# Substitutions in a minibinder against a GYD domain protein

Target, a GYD domain-containing protein from Acidimicrobiales: MPKAVMFGKYSTEAWKGAVEQGATARETQVRALFESLGASLDGFYMLPGGDWDFMLMVDVPGADTLAAVKKAVSPTGAVVAQDTRVIMTAAEFDASGSGSYNAPNG

Starting binder, 71 residues: SEAEDRRVRRSARMVLEVRRELGLSAEEILREIFEERGGLMSSDPREDALRLAAAMEKVVRRLRRRAAAAS

The site is mostly helical. Binder helix 1 follows target residues T28 to G38, helix 2 covers a largely nonpolar patch including target L33, L37, V69 and A72, and the beginning of helix 3 meets target Q21 and R26.

All structures and outcomes here come from computational prediction, with no experimental measurement. Substitutions are in the binder, and each mutant is built from and compared with the baseline, the best design so far.

## L24I

L24I is predicted to boost binding. Neither leucine nor isoleucine holds a steady target contact from this loop, so the interface does not explain the gain. I24 enters the baseline.

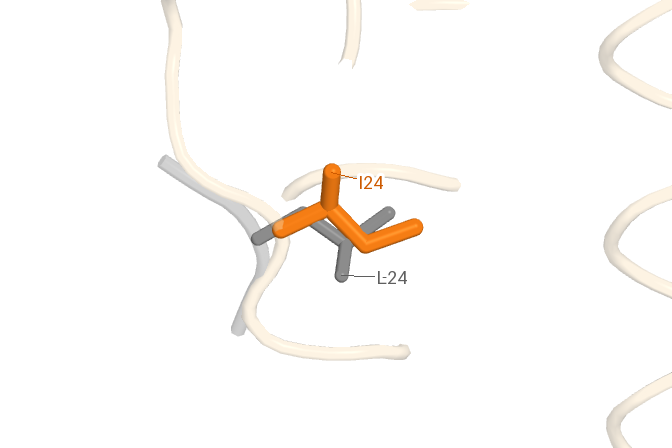
L24I, with no target residue near enough to draw; close-ups show old side chains in gray, new ones in orange and target residues in blue. Each close-up shows one of several predicted models, with close polar atoms joined by dashes; the discussion ignores those that don't recur across predictions.

## E27V, F34H and D48Q

Together, E27V, F34H and D48Q are predicted to be severely damaging. No reliable bound arrangement emerges. The mutant removes the charges that form salt bridges with target K71 and R26, and puts polar histidine where F34 rests against target L33, A72 and T76. Any of these could contribute.

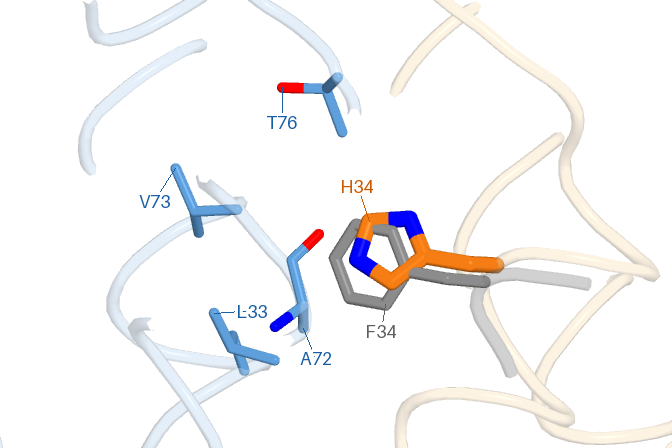
F34H with target L33, A72, V73 and T76.

## D5Y, R20Q and L30H

Combining D5Y, R20Q and L30H is predicted to diminish binding sharply, leaving the binder's placement uncertain. In the baseline, D5 meets target T28, R20 grazes target G38, and L30 nestles among target L37, A68, V69 and A72. Histidine plausibly suits that hydrophobic patch poorly, though its effect is not isolated.

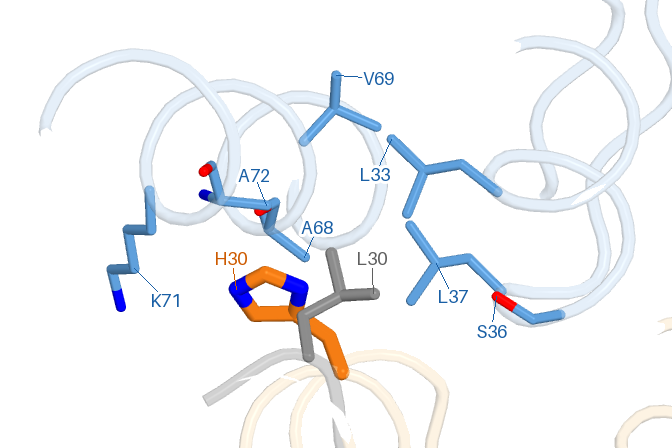
L30H with target L33, L37, A68, V69 and A72.

## D5W, A12T and E27I

D5W, A12T and E27I are jointly predicted to be highly damaging. The complex cannot be modelled with confidence. Tryptophan adds bulk beside target T28, threonine may crowd the close fit of A12 against target A32 and S36, and isoleucine cannot form a salt bridge with target K71.

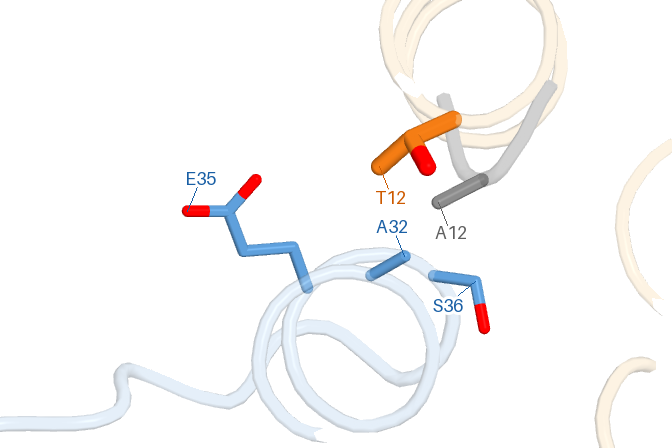
A12T with target A32, E35 and S36.

## D44S

D44S is predicted to be tolerated, with essentially no change. The loop aspartate leans on target Q21, whereas serine hydrogen-bonds to it. The new bond brings no evident advantage, and the baseline keeps D44.

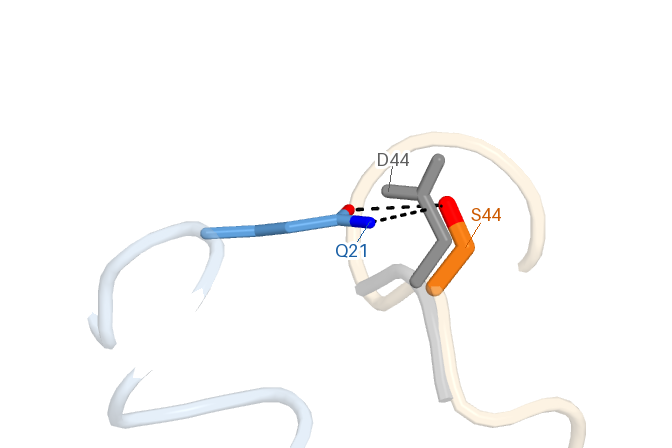
D44S with target Q21.

## F34R

F34R is predicted to diminish binding greatly. The phenylalanine on helix 2 covers target L33, A72 and T76, while arginine lies against target P75 instead. A flexible, charged side chain is probably a poor replacement for a ring that buries nonpolar surface.

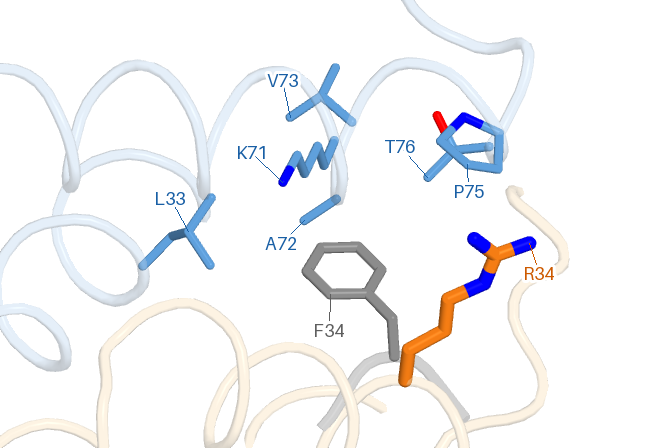
F34R with target L33, A72, P75 and T76.

## L30V, M41Q and M56S

The mutant carrying L30V, M41Q and M56S is predicted to be strongly damaging, and its docking is unresolved. Valine shortens the side chain in the patch around target V69, while polar residues replace methionines that contact target A78 and skim target A32, L33 and S36. The combined loss of hydrophobic bulk may be responsible.

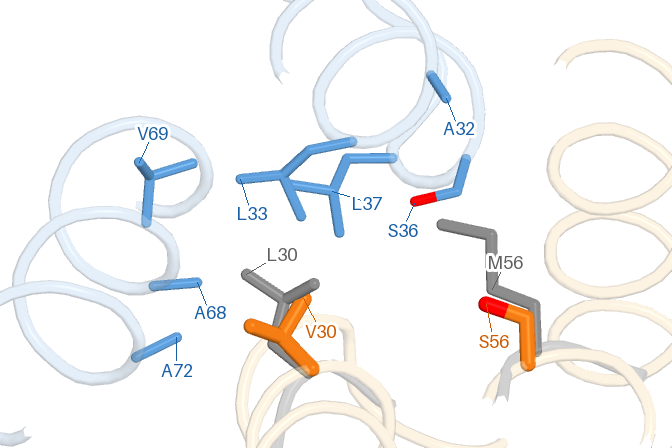
L30V and M56S with target A32, L33, L37, V69 and A72.

## M56Q

M56Q is predicted to diminish binding substantially. Methionine on helix 3 only brushes target A32, L33 and S36, and glutamine retains a faint contact with S36. Binder L40 newly meets target T76. Such light contacts hardly explain the size of the loss; methionine may also support the binder's own core.

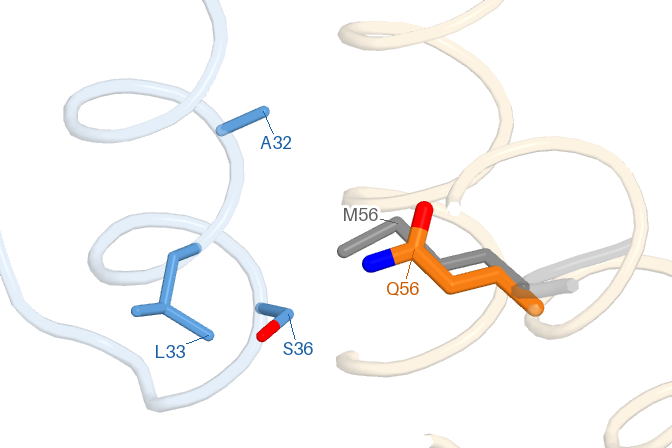
M56Q with target A32, L33 and S36.

## R37E

R37E is predicted to be damaging. The loop arginine hydrogen-bonds to target Q29, which glutamate scarcely reaches. Elsewhere, binder A12 gains contact with target E35, and binder R9 is no longer close to the like charge of target R31. Whether the cost comes from the lost bond or the reversed charge is unclear.

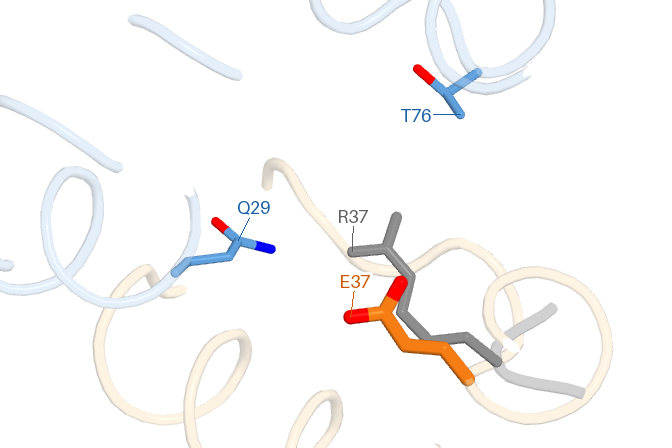
R37E with target Q29 and T76.

## A26P, R37P and D44S

A26P, R37P and D44S are together predicted to be advantageous. P26 on helix 2 extends alanine's light contact with target L37 and A68 to target D64 and T65. P37 gives up the hydrogen bond to target Q29, and S44 forms one with target Q21.

The backbones of binder L40 and S42 now hydrogen-bond to target Q29 and R26, respectively, and binder A12 meets target E35. Proline restricts the backbone and may settle the loop into this arrangement. D44S was neutral alone, but no individual substitution can be credited. All three join I24 in the baseline.

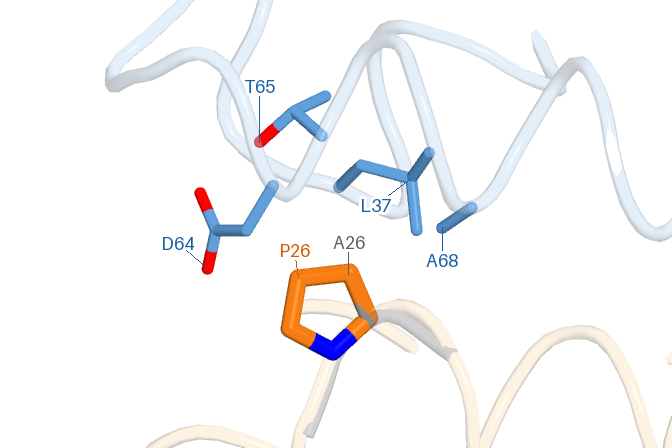
A26P with target L37, D64, T65 and A68.

## R19V

R19V is predicted to diminish binding markedly. Arginine on helix 1 lies along target L37, whereas the shorter valine only grazes target S36. Binder P26 moves closer to target T65, but binder E27, L40 and M41 lose their respective packing or hydrogen bonding with target K71, Q29 and A78. Arginine's reach may help seat the whole binder.

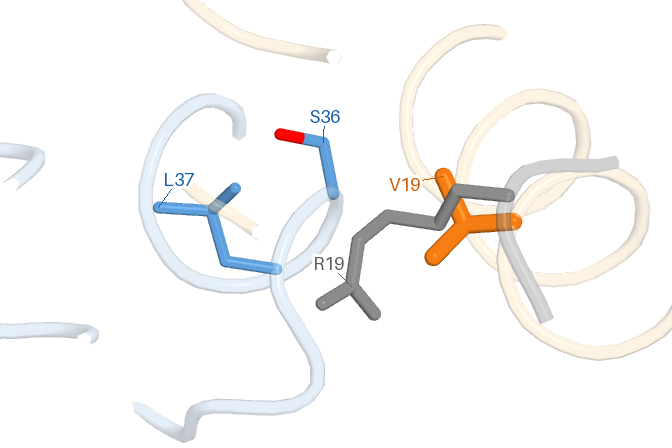
R19V with target S36 and L37.

## R9T

For R9T, the prediction is a steep fall in binding. R9 on helix 1 lies against target R31 and E35 and forms a salt bridge with the latter; threonine keeps only a slight touch on E35. The bridge and packing apparently outweigh any repulsion from target R31.

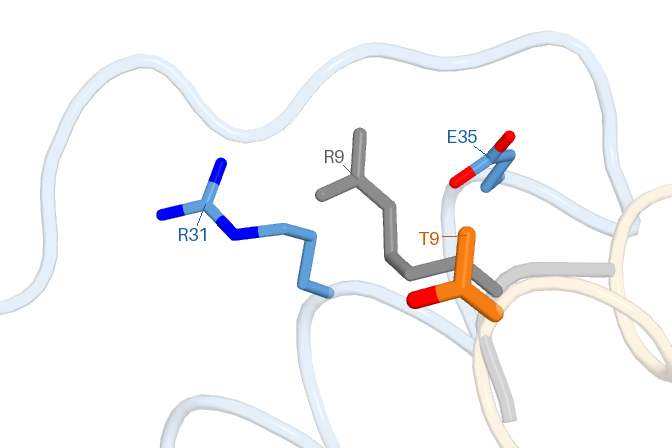
R9T with target R31 and E35.

## D5Y, F34L and M56E

D5Y, F34L and M56E in combination are predicted to be very damaging. Y5 still meets target T28, and E56 hydrogen-bonds to target S36, but L34 keeps target A72 while losing L33 and T76.

Binder P26, L40 and M41 gain contacts, while binder V8, L16 and E27 lose their packing against target T28, S36 and K71. A smaller side chain at 34 and a charge at 56 are both plausible causes.

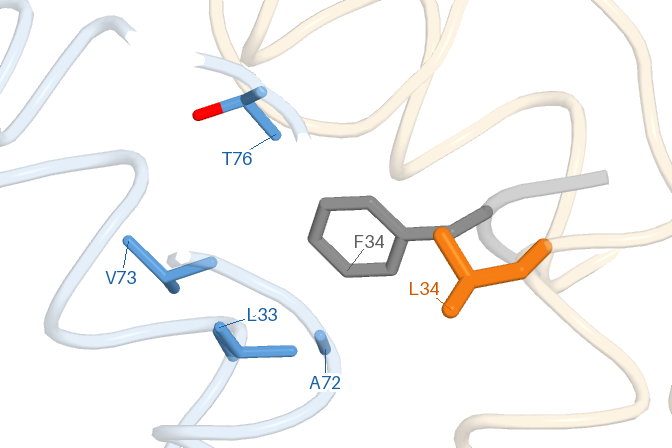
F34L with target L33, A72, V73 and T76.

## R19H

R19H is predicted to diminish binding drastically, with no dependable model of the complex. Histidine is shorter, stiffer and usually uncharged, so it may be unable to reproduce arginine's fit against target L37.

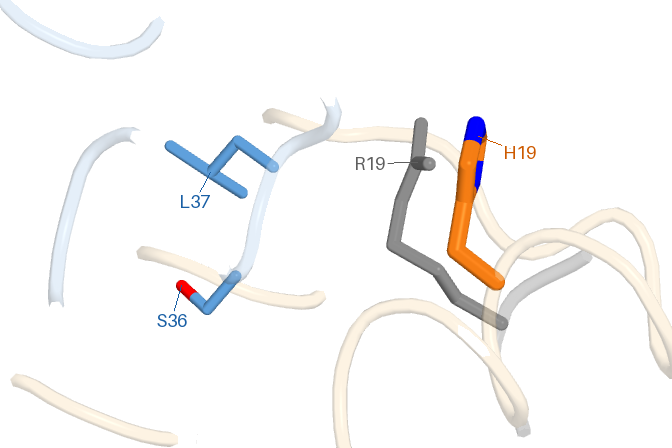
R19H with target S36 and L37.

## D48N, A53Y and M56I

Introducing D48N, A53Y and M56I is predicted to be severely damaging. How this mutant would dock is uncertain. Asparagine removes the charge paired with target R26, tyrosine enlarges a position with no steady target contact, and isoleucine adds branching near target L33. Either the lost salt bridge or disturbed packing of helix 3 could contribute.

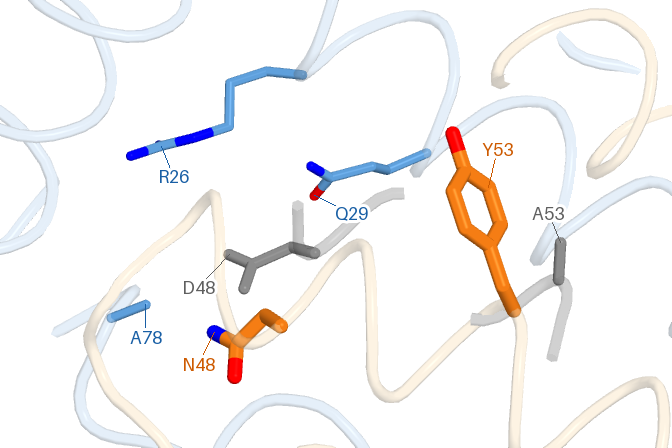
D48N and A53Y with target R26, Q29 and A78.

## D5H, L16Q and A49R

With D5H, L16Q and A49R, predicted binding drops sharply and no trustworthy arrangement is found. Besides changing the contact with target T28, the mutant replaces a leucine against target S36 and G38 with a polar amide. It also puts a long arginine where A49 fits against target Q29, which may cause crowding.

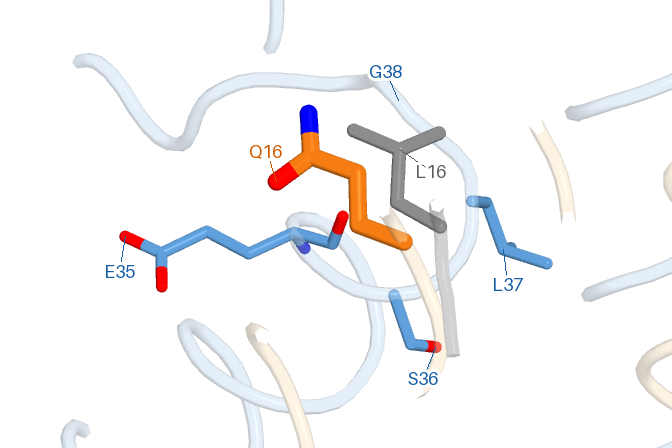
L16Q with target E35, S36, L37 and G38.

## R19Y

R19Y is predicted to be highly damaging, and the binder cannot be placed reliably. Tyrosine is large but, like valine and histidine, fails to replace arginine beside target L37. This suggests that flexible reach or positive charge matters more than bulk.

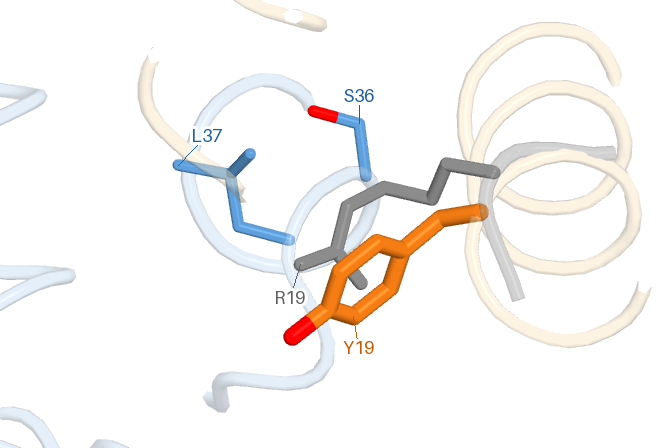
R19Y with target S36 and L37.

## D5S, A12K and R19F

D5S, A12K and R19F are collectively predicted to diminish binding greatly. The bound geometry is unresolved. Serine shortens the side chain at target T28, and lysine must fit where alanine adjoins target A32, E35 and S36. Losing R19 from target L37 could suffice, given the single substitutions there.

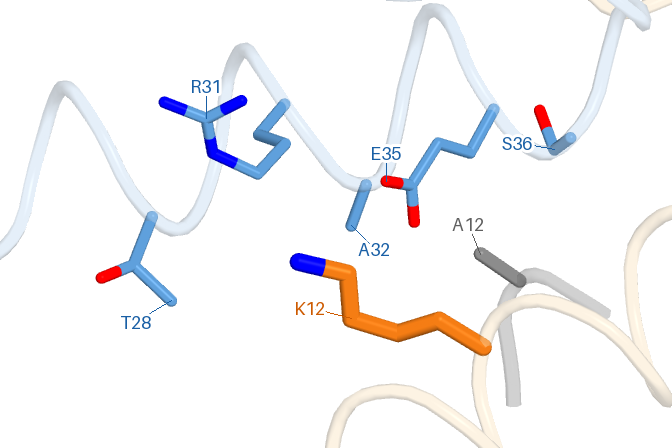
A12K, laid onto the baseline's pose, with target A32, E35 and S36.

## L16V, P45A and R46N

The set L16V, P45A and R46N is predicted to be strongly damaging, without a credible bound model. Valine has less reach toward target S36 and G38, alanine removes the ring lying against target G17, Q21, A25 and R26, and asparagine replaces an arginine that skims target Q21 and A25. Reduced packing is a possible cause, but the effects cannot be separated.

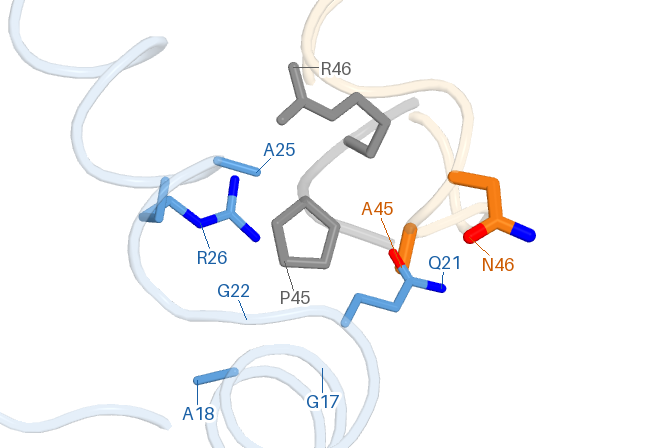
P45A and R46N, laid onto the baseline's pose, with target G17, Q21, A25 and R26.

## Final design

The best design carries L24I, A26P, R37P and D44S. Its interface is modelled with confidence, and it is predicted to bind far better than the starting binder.

Final sequence: SEAEDRRVRRSARMVLEVRRELGISPEEILREIFEEPGGLMSSSPREDALRLAAAMEKVVRRLRRRAAAAS

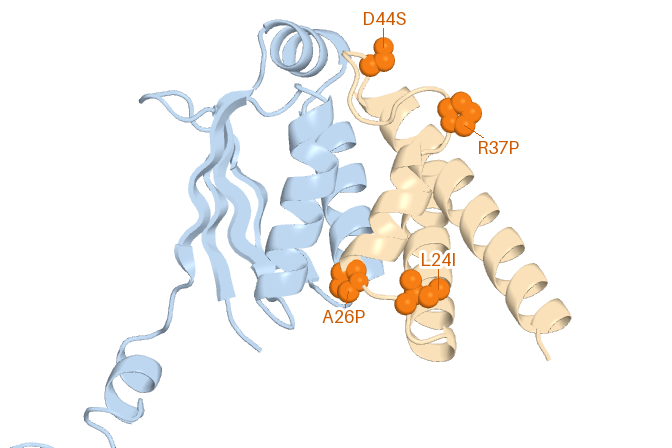
The final complex, with the target in pale blue, the binder in pale orange and side chains that differ from the start as orange spheres.

## What the target favors

The predictions favor hydrophobic coverage of target L33, L37, V69 and A72, supplied by binder L30 and the aromatic F34. They also favor long, positive side chains on helix 1: R9 paired with target E35, and R19 alongside target L37. Methionine is preferred at binder 56 despite its light contact. Single substitutions support F34, R9, R19 and M56, while the case for L30 rests on combined mutants.

Similarly indirect evidence favors acidic binder E27 and D48 opposite target K71 and R26, small A12 and A49, and the nonpolar packing of L16 and P45. Binder I24 helps without steady contact. P26, P37 and S44 are favored as a group, with the loop backbone hydrogen-bonding to target R26 and Q29.

The predictions argue against polar or charged replacements in the hydrophobic patch, short or aromatic residues at binder 19, glutamate at binder 37, and giving up the salt bridge to target E35.